Mutating a nanobody against the quinol monooxygenase YgiN

An arginine on a strand of the target, the bacterial quinol monooxygenase YgiN, meets all three binding loops (CDRs) of the starting nanobody. The site runs from this strand through a loop to a neighbouring helical surface.

Target sequence: MLIVTGTIELDEDSVAPAREAARVMMEETRREDGCLTYEFAQVIGTETRFRIYEEWRDRAALEAHFATPHMATFRAALAGLNVVSRRLVTISDGRIEPL

Starting nanobody: QVQLVESGGGLVQAGDSLRLSCAASGRTFSGYDVAWFRQAPGKEREFVAAIIWRGGFTYYADSVRGRFTISKDNAKNTVNLRMNSLKSEDTAIYYCAAVNPTRTYSLRKAKDYDYWGQGTQVTVSS

In silico complex, binder last:
Amino acid sequence: MLIVTGTIELDEDSVAPAREAARVMMEETRREDGCLTYEFAQVIGTETRFRIYEEWRDRAALEAHFATPHMATFRAALAGLNVVSRRLVTISDGRIEPL
Amino acid sequence: QVQLVESGGGLVQAGDSLRLSCAASGRTFSGYDVAWFRQAPGKEREFVAAIIWRGGFTYYADSVRGRFTISKDNAKNTVNLRMNSLKSEDTAIYYCAAVNPTRTYSLRKAKDYDYWGQGTQVTVSS
């Protein structure tokens, strides 16, 4: 299992169109066979900072995700927007246990 | 270590197109985010375009949006900038830059990029 996680900051004018593009992206991505979790969340107390959290069955599922038509649509939507800063990483080899 | 080399610059007429290339040696671009910056005489380096290697997201300065296209070529290990509808205001030295995306960085700030090429001159005459 792979985790993809991080943050992205947008300028103010990019927030509304990014939220709409992300809504569609999340709906389509959650239908992918290897997608376990897929969330874009706005950070409480901010208007422009977003937390990204994804869980993928394996690396092959993640690579297949990059080739989907909805990913191509999402790339096009974000190309018109102003991303201020980002950090996005993969985490592998994690154990999942009850808290 | 990543070493970056730009190519494809030259003298062109306004309205022409030009294609810049940035090659990496020592390591692949895989795992780096890459940007083009430019610097006109007497001005500070300014952001032109960026590509996020994983996922292929692209970002542009407003002054070039719709005219320039950044892309990557995994097989050649290059990042390219196709520049259409060139204007005299596009005259500058164009620099390729790269950053390790495992830390937070500002896409549009030259100071946040770790590796730089030596630049290639683009001159657009009227």

That arginine is target R86, which forms a salt bridge with binder D33 in CDR1. All structures and binding effects here are computed, not measured. Numbering is sequential along each chain and follows no antibody scheme. Each variant is compared with its parent, the best design so far.

1. Binder Y105 in CDR3 lies against target R86, and their backbones share a hydrogen bond. Is Y105R predicted to be deleterious to binding? Result: Yes, deleterious. The variant cannot be placed reliably on the target. A positive charge beside R86 is plausibly a poor substitute for an aromatic ring.

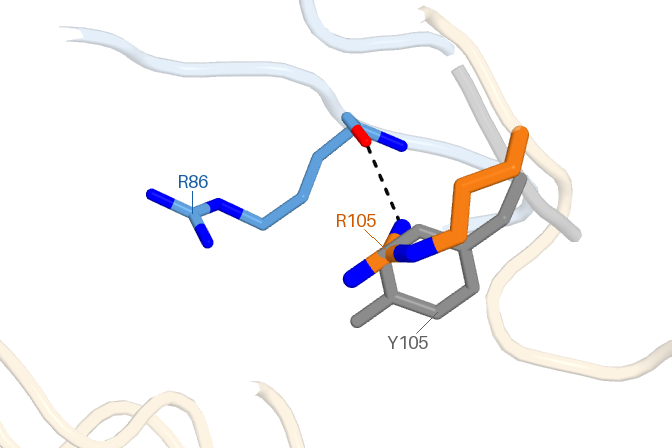
Y105R beside target R86, with the old side chain in gray, the new one in orange and the target in blue. Each close-up shows one of several predicted models, with close polar atoms joined by dashes; the text counts only contacts that most of the models share.

2. Binder F57 in CDR2 nestles among the target's helical residues M71, F74, R75 and L78. Is the F57M variant expected to be a poorer binder than the parent? Result: Yes, a poorer binder. Its position on the target is uncertain, but flexible methionine may fill this largely nonpolar patch less well than a ring.

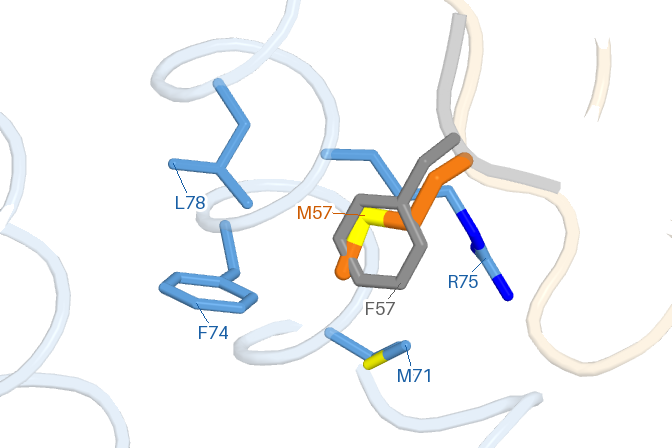
F57M with target M71, F74, R75 and L78.

3. Y105P replaces the binder tyrosine that meets target R86 through both packing and backbone. Does computed binding rise? Result: No, it falls steeply. No dependable model of the complex emerges. Proline lacks both the aromatic ring and a backbone NH, so it probably disrupts pairing with the strand as well as packing.

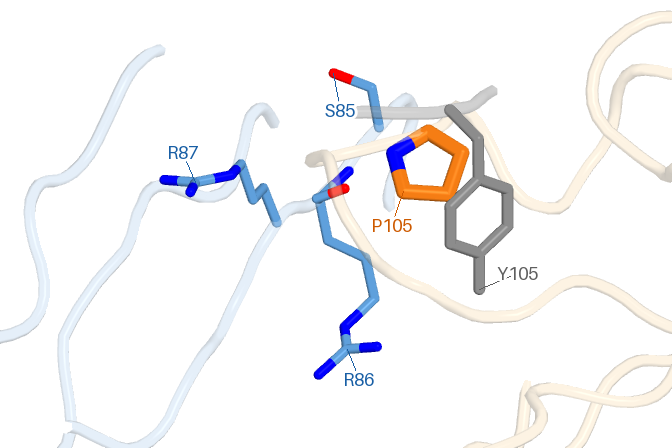
Y105P laid onto the parent's pose, with target S85, R86 and R87.

4. Binder G56 in CDR2 only grazes target R75, as binder R103 in CDR3 does target R86 and R87. Do G56A and R103Y confer improved recognition? Result: No; predicted recognition is essentially unaffected, and the parent stays. A56 rests on R75, while Y103 remains peripheral. Binder W53 and P101 gain contacts with target L88, but binder G55 loses its hydrogen bond to R75, and framework R65 lets go of target G80 and N82. The gains and losses may cancel.

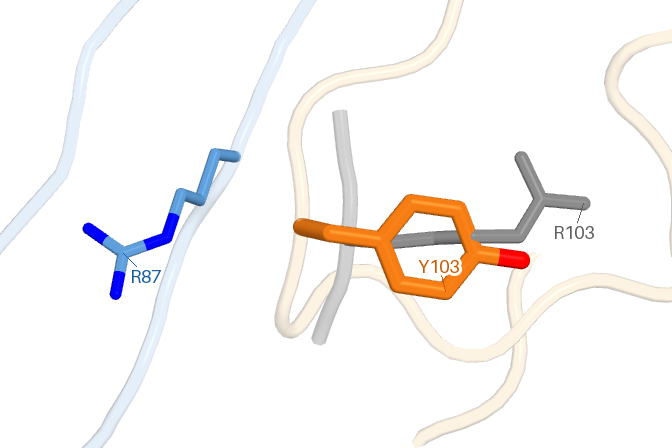
R103Y beside target R87.

5. In CDR2, binder R54 sits near the like-charged target R59, and binder G55 makes a backbone hydrogen bond to target R75. Is the variant with R54S and G55S predicted to be the better binder? Result: Yes, predicted better, and it becomes the parent. S55 keeps the bond and settles against target F66, which S54 just brushes. Relief of repulsion and the added packing could both help, but neither mutation is tested alone.

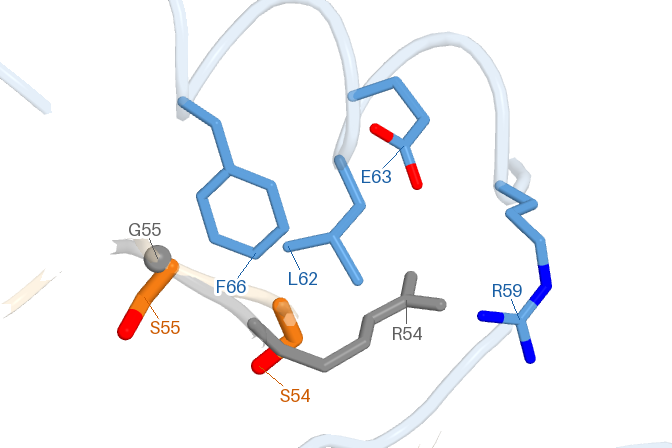
R54S and G55S with target R59, L62, E63 and F66.

6. Binder T58 in CDR2 scarcely reaches target A79. What's the predicted binding outcome of T58Y? Result: A large improvement, which is carried forward. Y58 lies against target R75 and A79, and binder Y59 regains contact with target L78. The larger ring likely covers helix surface that threonine cannot span.

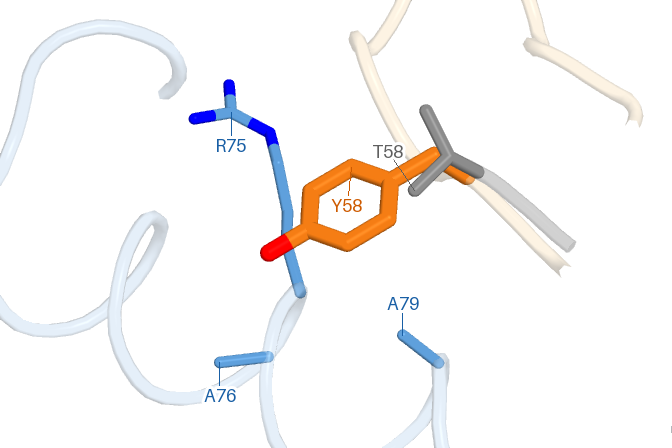
T58Y with target R75, A76 and A79.

7. Binder F57 contacts target M71, F74, R75 and L78, while binder S106 in CDR3 skims target V84 and S85. Are F57W and S106Y together predicted to be deleterious? Result: Yes, strongly deleterious. The variant has no trustworthy placement. Either larger side chain might crowd the interface, and their effects cannot be separated.

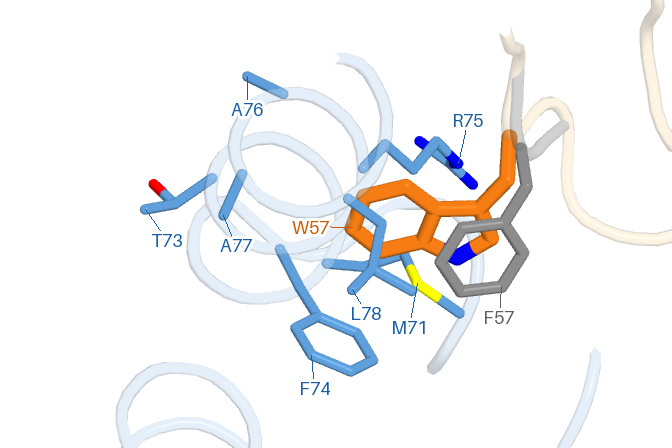
F57W laid onto the parent's pose, with target residues including M71, F74, R75 and L78.

8. Y105L exchanges the binder ring lying on target R86 for a branched aliphatic group. Is this variant expected to be a poorer binder than the parent? Result: Yes, a far poorer binder. L105 keeps the backbone bond to R86 but loses the packing. Binder Y59 and T102 slip off target L78 and V89, respectively, and binder L107 loses its backbone bond to target V84. The ring may therefore help seat the wider interface.

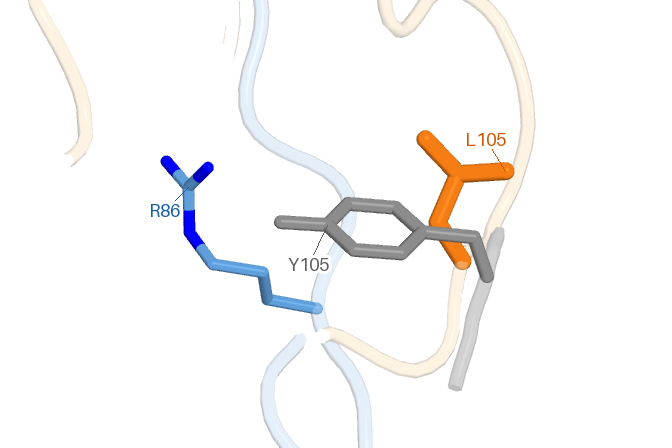
Y105L beside target R86.

9. In CDR3, binder Y105 rests on target R86, and binder L107 pairs its backbone with target V84. Does computed binding rise after Y105M and L107I? Result: No, it falls. M105 retains only the backbone bond, while I107 touches target V83 and R86 without bonding to V84. Binder Y59 and T102 lose the same contacts as with Y105L. That resemblance points to the missing ring, though L107I may contribute.

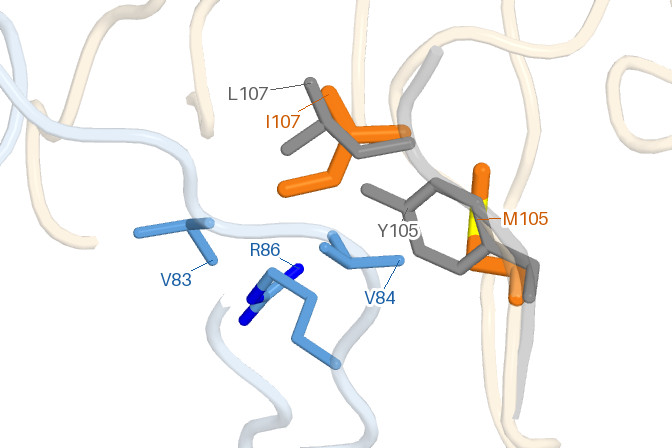
Y105M and L107I with target V83, V84 and R86.

10. Binder I52 in CDR2 presses against target R86. Does I52Q confer improved recognition? Result: Yes, predicted recognition improves, and this is the new parent. Q52 still contacts R86, and binder R108 gains a hydrogen bond to the backbone of target V83. A polar amide may suit the arginine's surroundings better, although no direct hydrogen bond to it appears.

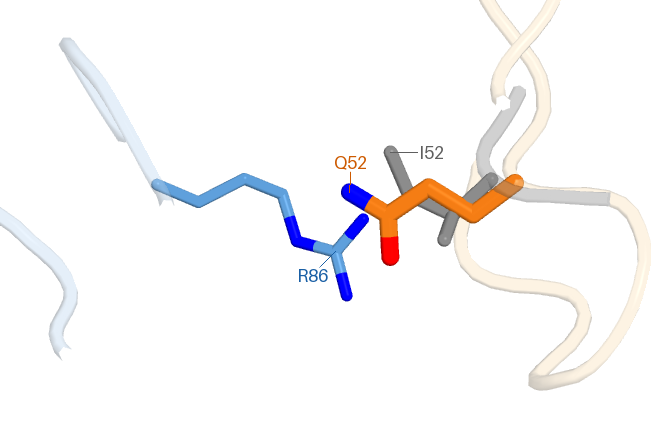
I52Q beside target R86.

11. Binder T104 in CDR3 makes only glancing contact with target T7, S85, R86 and R87. Is the T104Y variant predicted to be the better binder? Result: No, predicted worse. Y104 packs against all of these and hydrogen-bonds to S85, so the contacts do not explain the decline.

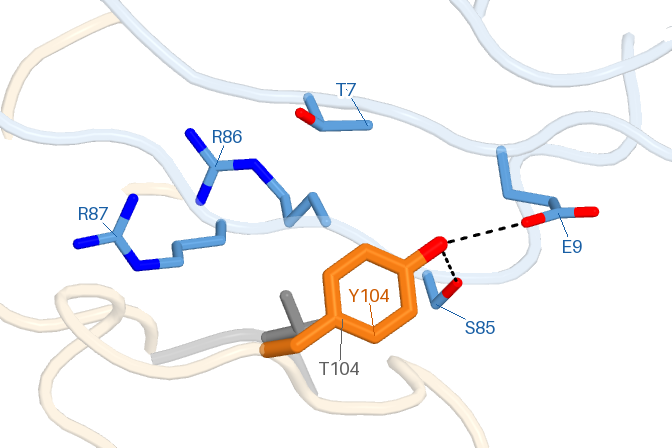
T104Y with target T7, E9, S85, R86 and R87.

12. Binder F57 spans target M71, F74, R75 and L78. What's the predicted binding outcome of F57I? Result: A reduction. I57 keeps M71 and L78 but no longer reaches F74 or R75. As with methionine, being nonpolar seems insufficient without phenylalanine's shape.

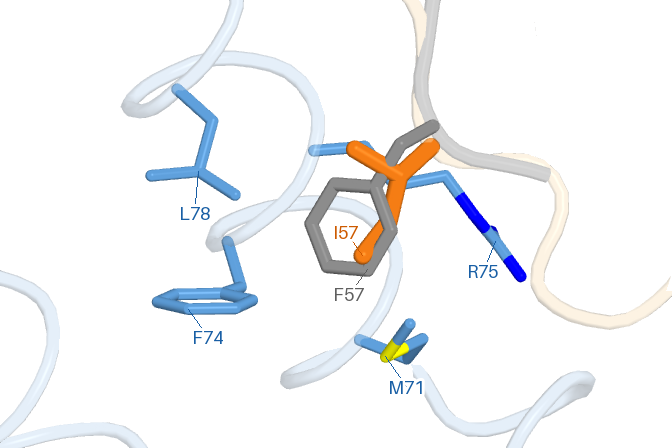
F57I with target M71, F74, R75 and L78.

13. Binder R108 in CDR3 hydrogen-bonds to target N82 and to the backbone of target V83. Is R108Y predicted to be deleterious to binding? Result: Yes, deleterious. Y108 keeps these bonds and adds packing from target N82 to V84, while binder S106 gains a bond to the V84 backbone. Binder L107 does lose contact with V83, but the contacts offer no clear explanation.

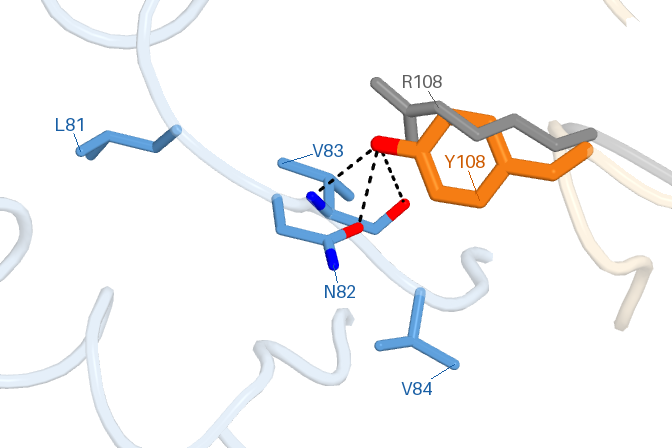
R108Y with target L81, N82, V83 and V84.

14. Binder Q52 lies against target R86. Is the Q52P variant expected to be a poorer binder than the parent? Result: Yes, a much poorer binder. P52 still touches R86, and binder G56 gains a backbone bond to target R75, but binder L107 loses its packing on target V83, S85 and R86. Proline may reshape CDR2 and disturb how CDR3 sits beside it.

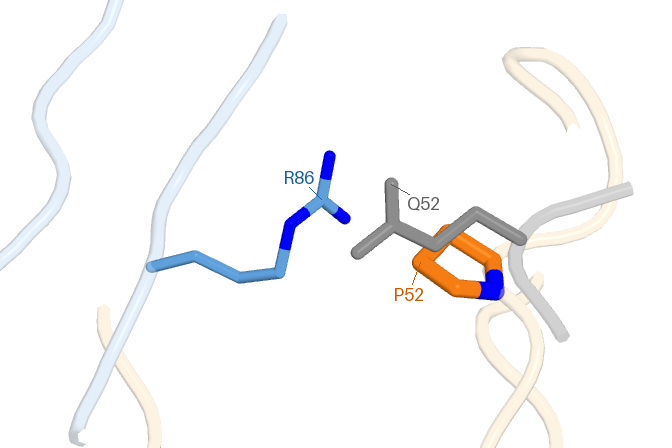
Q52P beside target R86.

15. Binder Q52 contacts target R86, while binder L107 covers target V83, S85 and R86 and pairs with the target V84 backbone. Does computed binding rise after Q52E and L107E? Result: No, it falls sharply. E52 adds a salt bridge to R86, but E107 holds only V83, and binder P101 loses its backbone bond to target L88. Lost strand pairing and the cost of burying charge probably outweigh the salt bridge, though neither mutation is isolated.

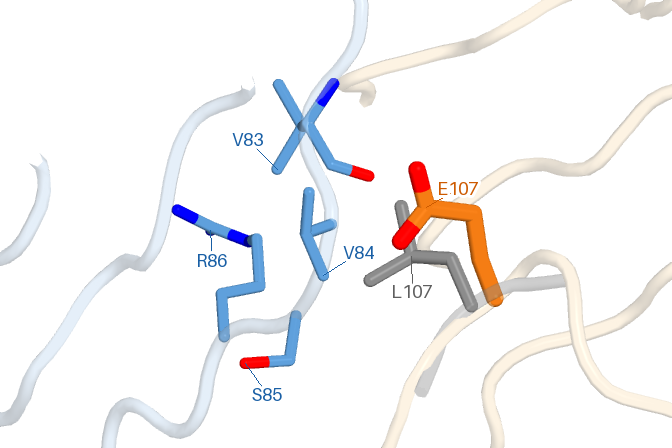
L107E with target V83, V84, S85 and R86.

16. Binder S55 touches target F66 and bonds to target R75, while binder L107 lies along target V83 to R86. Do S55H and L107R confer improved recognition? Result: No, predicted recognition worsens greatly. H55 keeps serine's contacts and adds target L88. R107 keeps the V83 packing and V84 pairing and bonds to target N82 and V83, but leaves S85 and R86, and binder R108 loses its bond to V83. Charge may again be unwelcome at 107, although H55 could share responsibility.

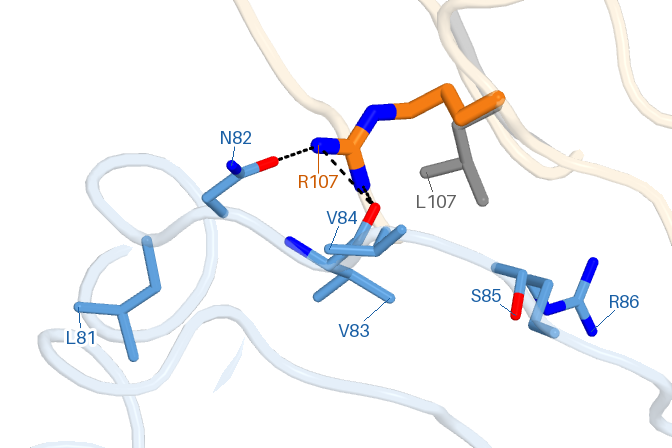
L107R with target residues L81 through R86.

The best design overall is variant 10, which carries I52Q, R54S, G55S and T58Y. It is predicted to bind far better than the starting nanobody, with a confidently modelled interface.

Final nanobody: QVQLVESGGGLVQAGDSLRLSCAASGRTFSGYDVAWFRQAPGKEREFVAAIQWSSGFYYYADSVRGRFTISKDNAKNTVNLRMNSLKSEDTAIYYCAAVNPTRTYSLRKAKDYDYWGQGTQVTVSS

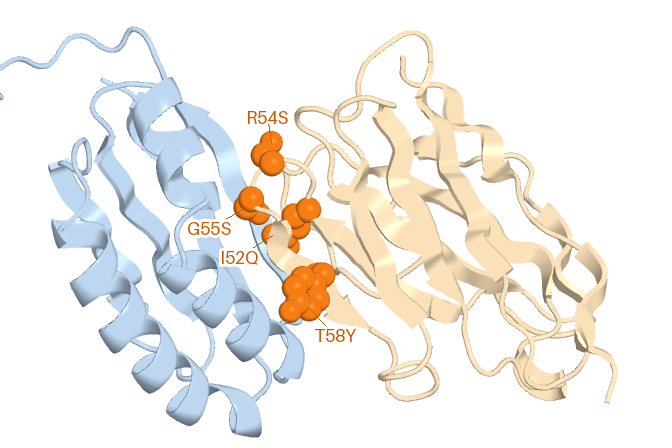
The final complex, with the target in pale blue, the binder in pale orange and the side chains that differ from the start as orange spheres.

What does this target want from a binder? Along the strand, the predictions favor a CDR3 that pairs backbone to backbone, with binder P101, Y105 and L107 meeting target L88, R86 and V84. Around target R86, the favored design keeps the salt bridge from binder D33, with tyrosine at binder position 105, neutral glutamine at 52 and leucine at 107. Binder R108 holds the adjoining loop at target N82 and V83.

On the helical surface, the predictions favor phenylalanine at binder position 57 and tyrosine at 58, the latter covering target R75 and A79. They also favor the small, uncharged serines at binder 54 and 55, taken as a pair.

The predictions argue against proline at binder 52 or 105, nonaromatic replacements at 57 or 105, and tyrosine at 104 or 108, where extra contacts bring no benefit. Charge at 107 and added bulk at 57 or 106 also look unfavorable, though that evidence comes only from paired mutations.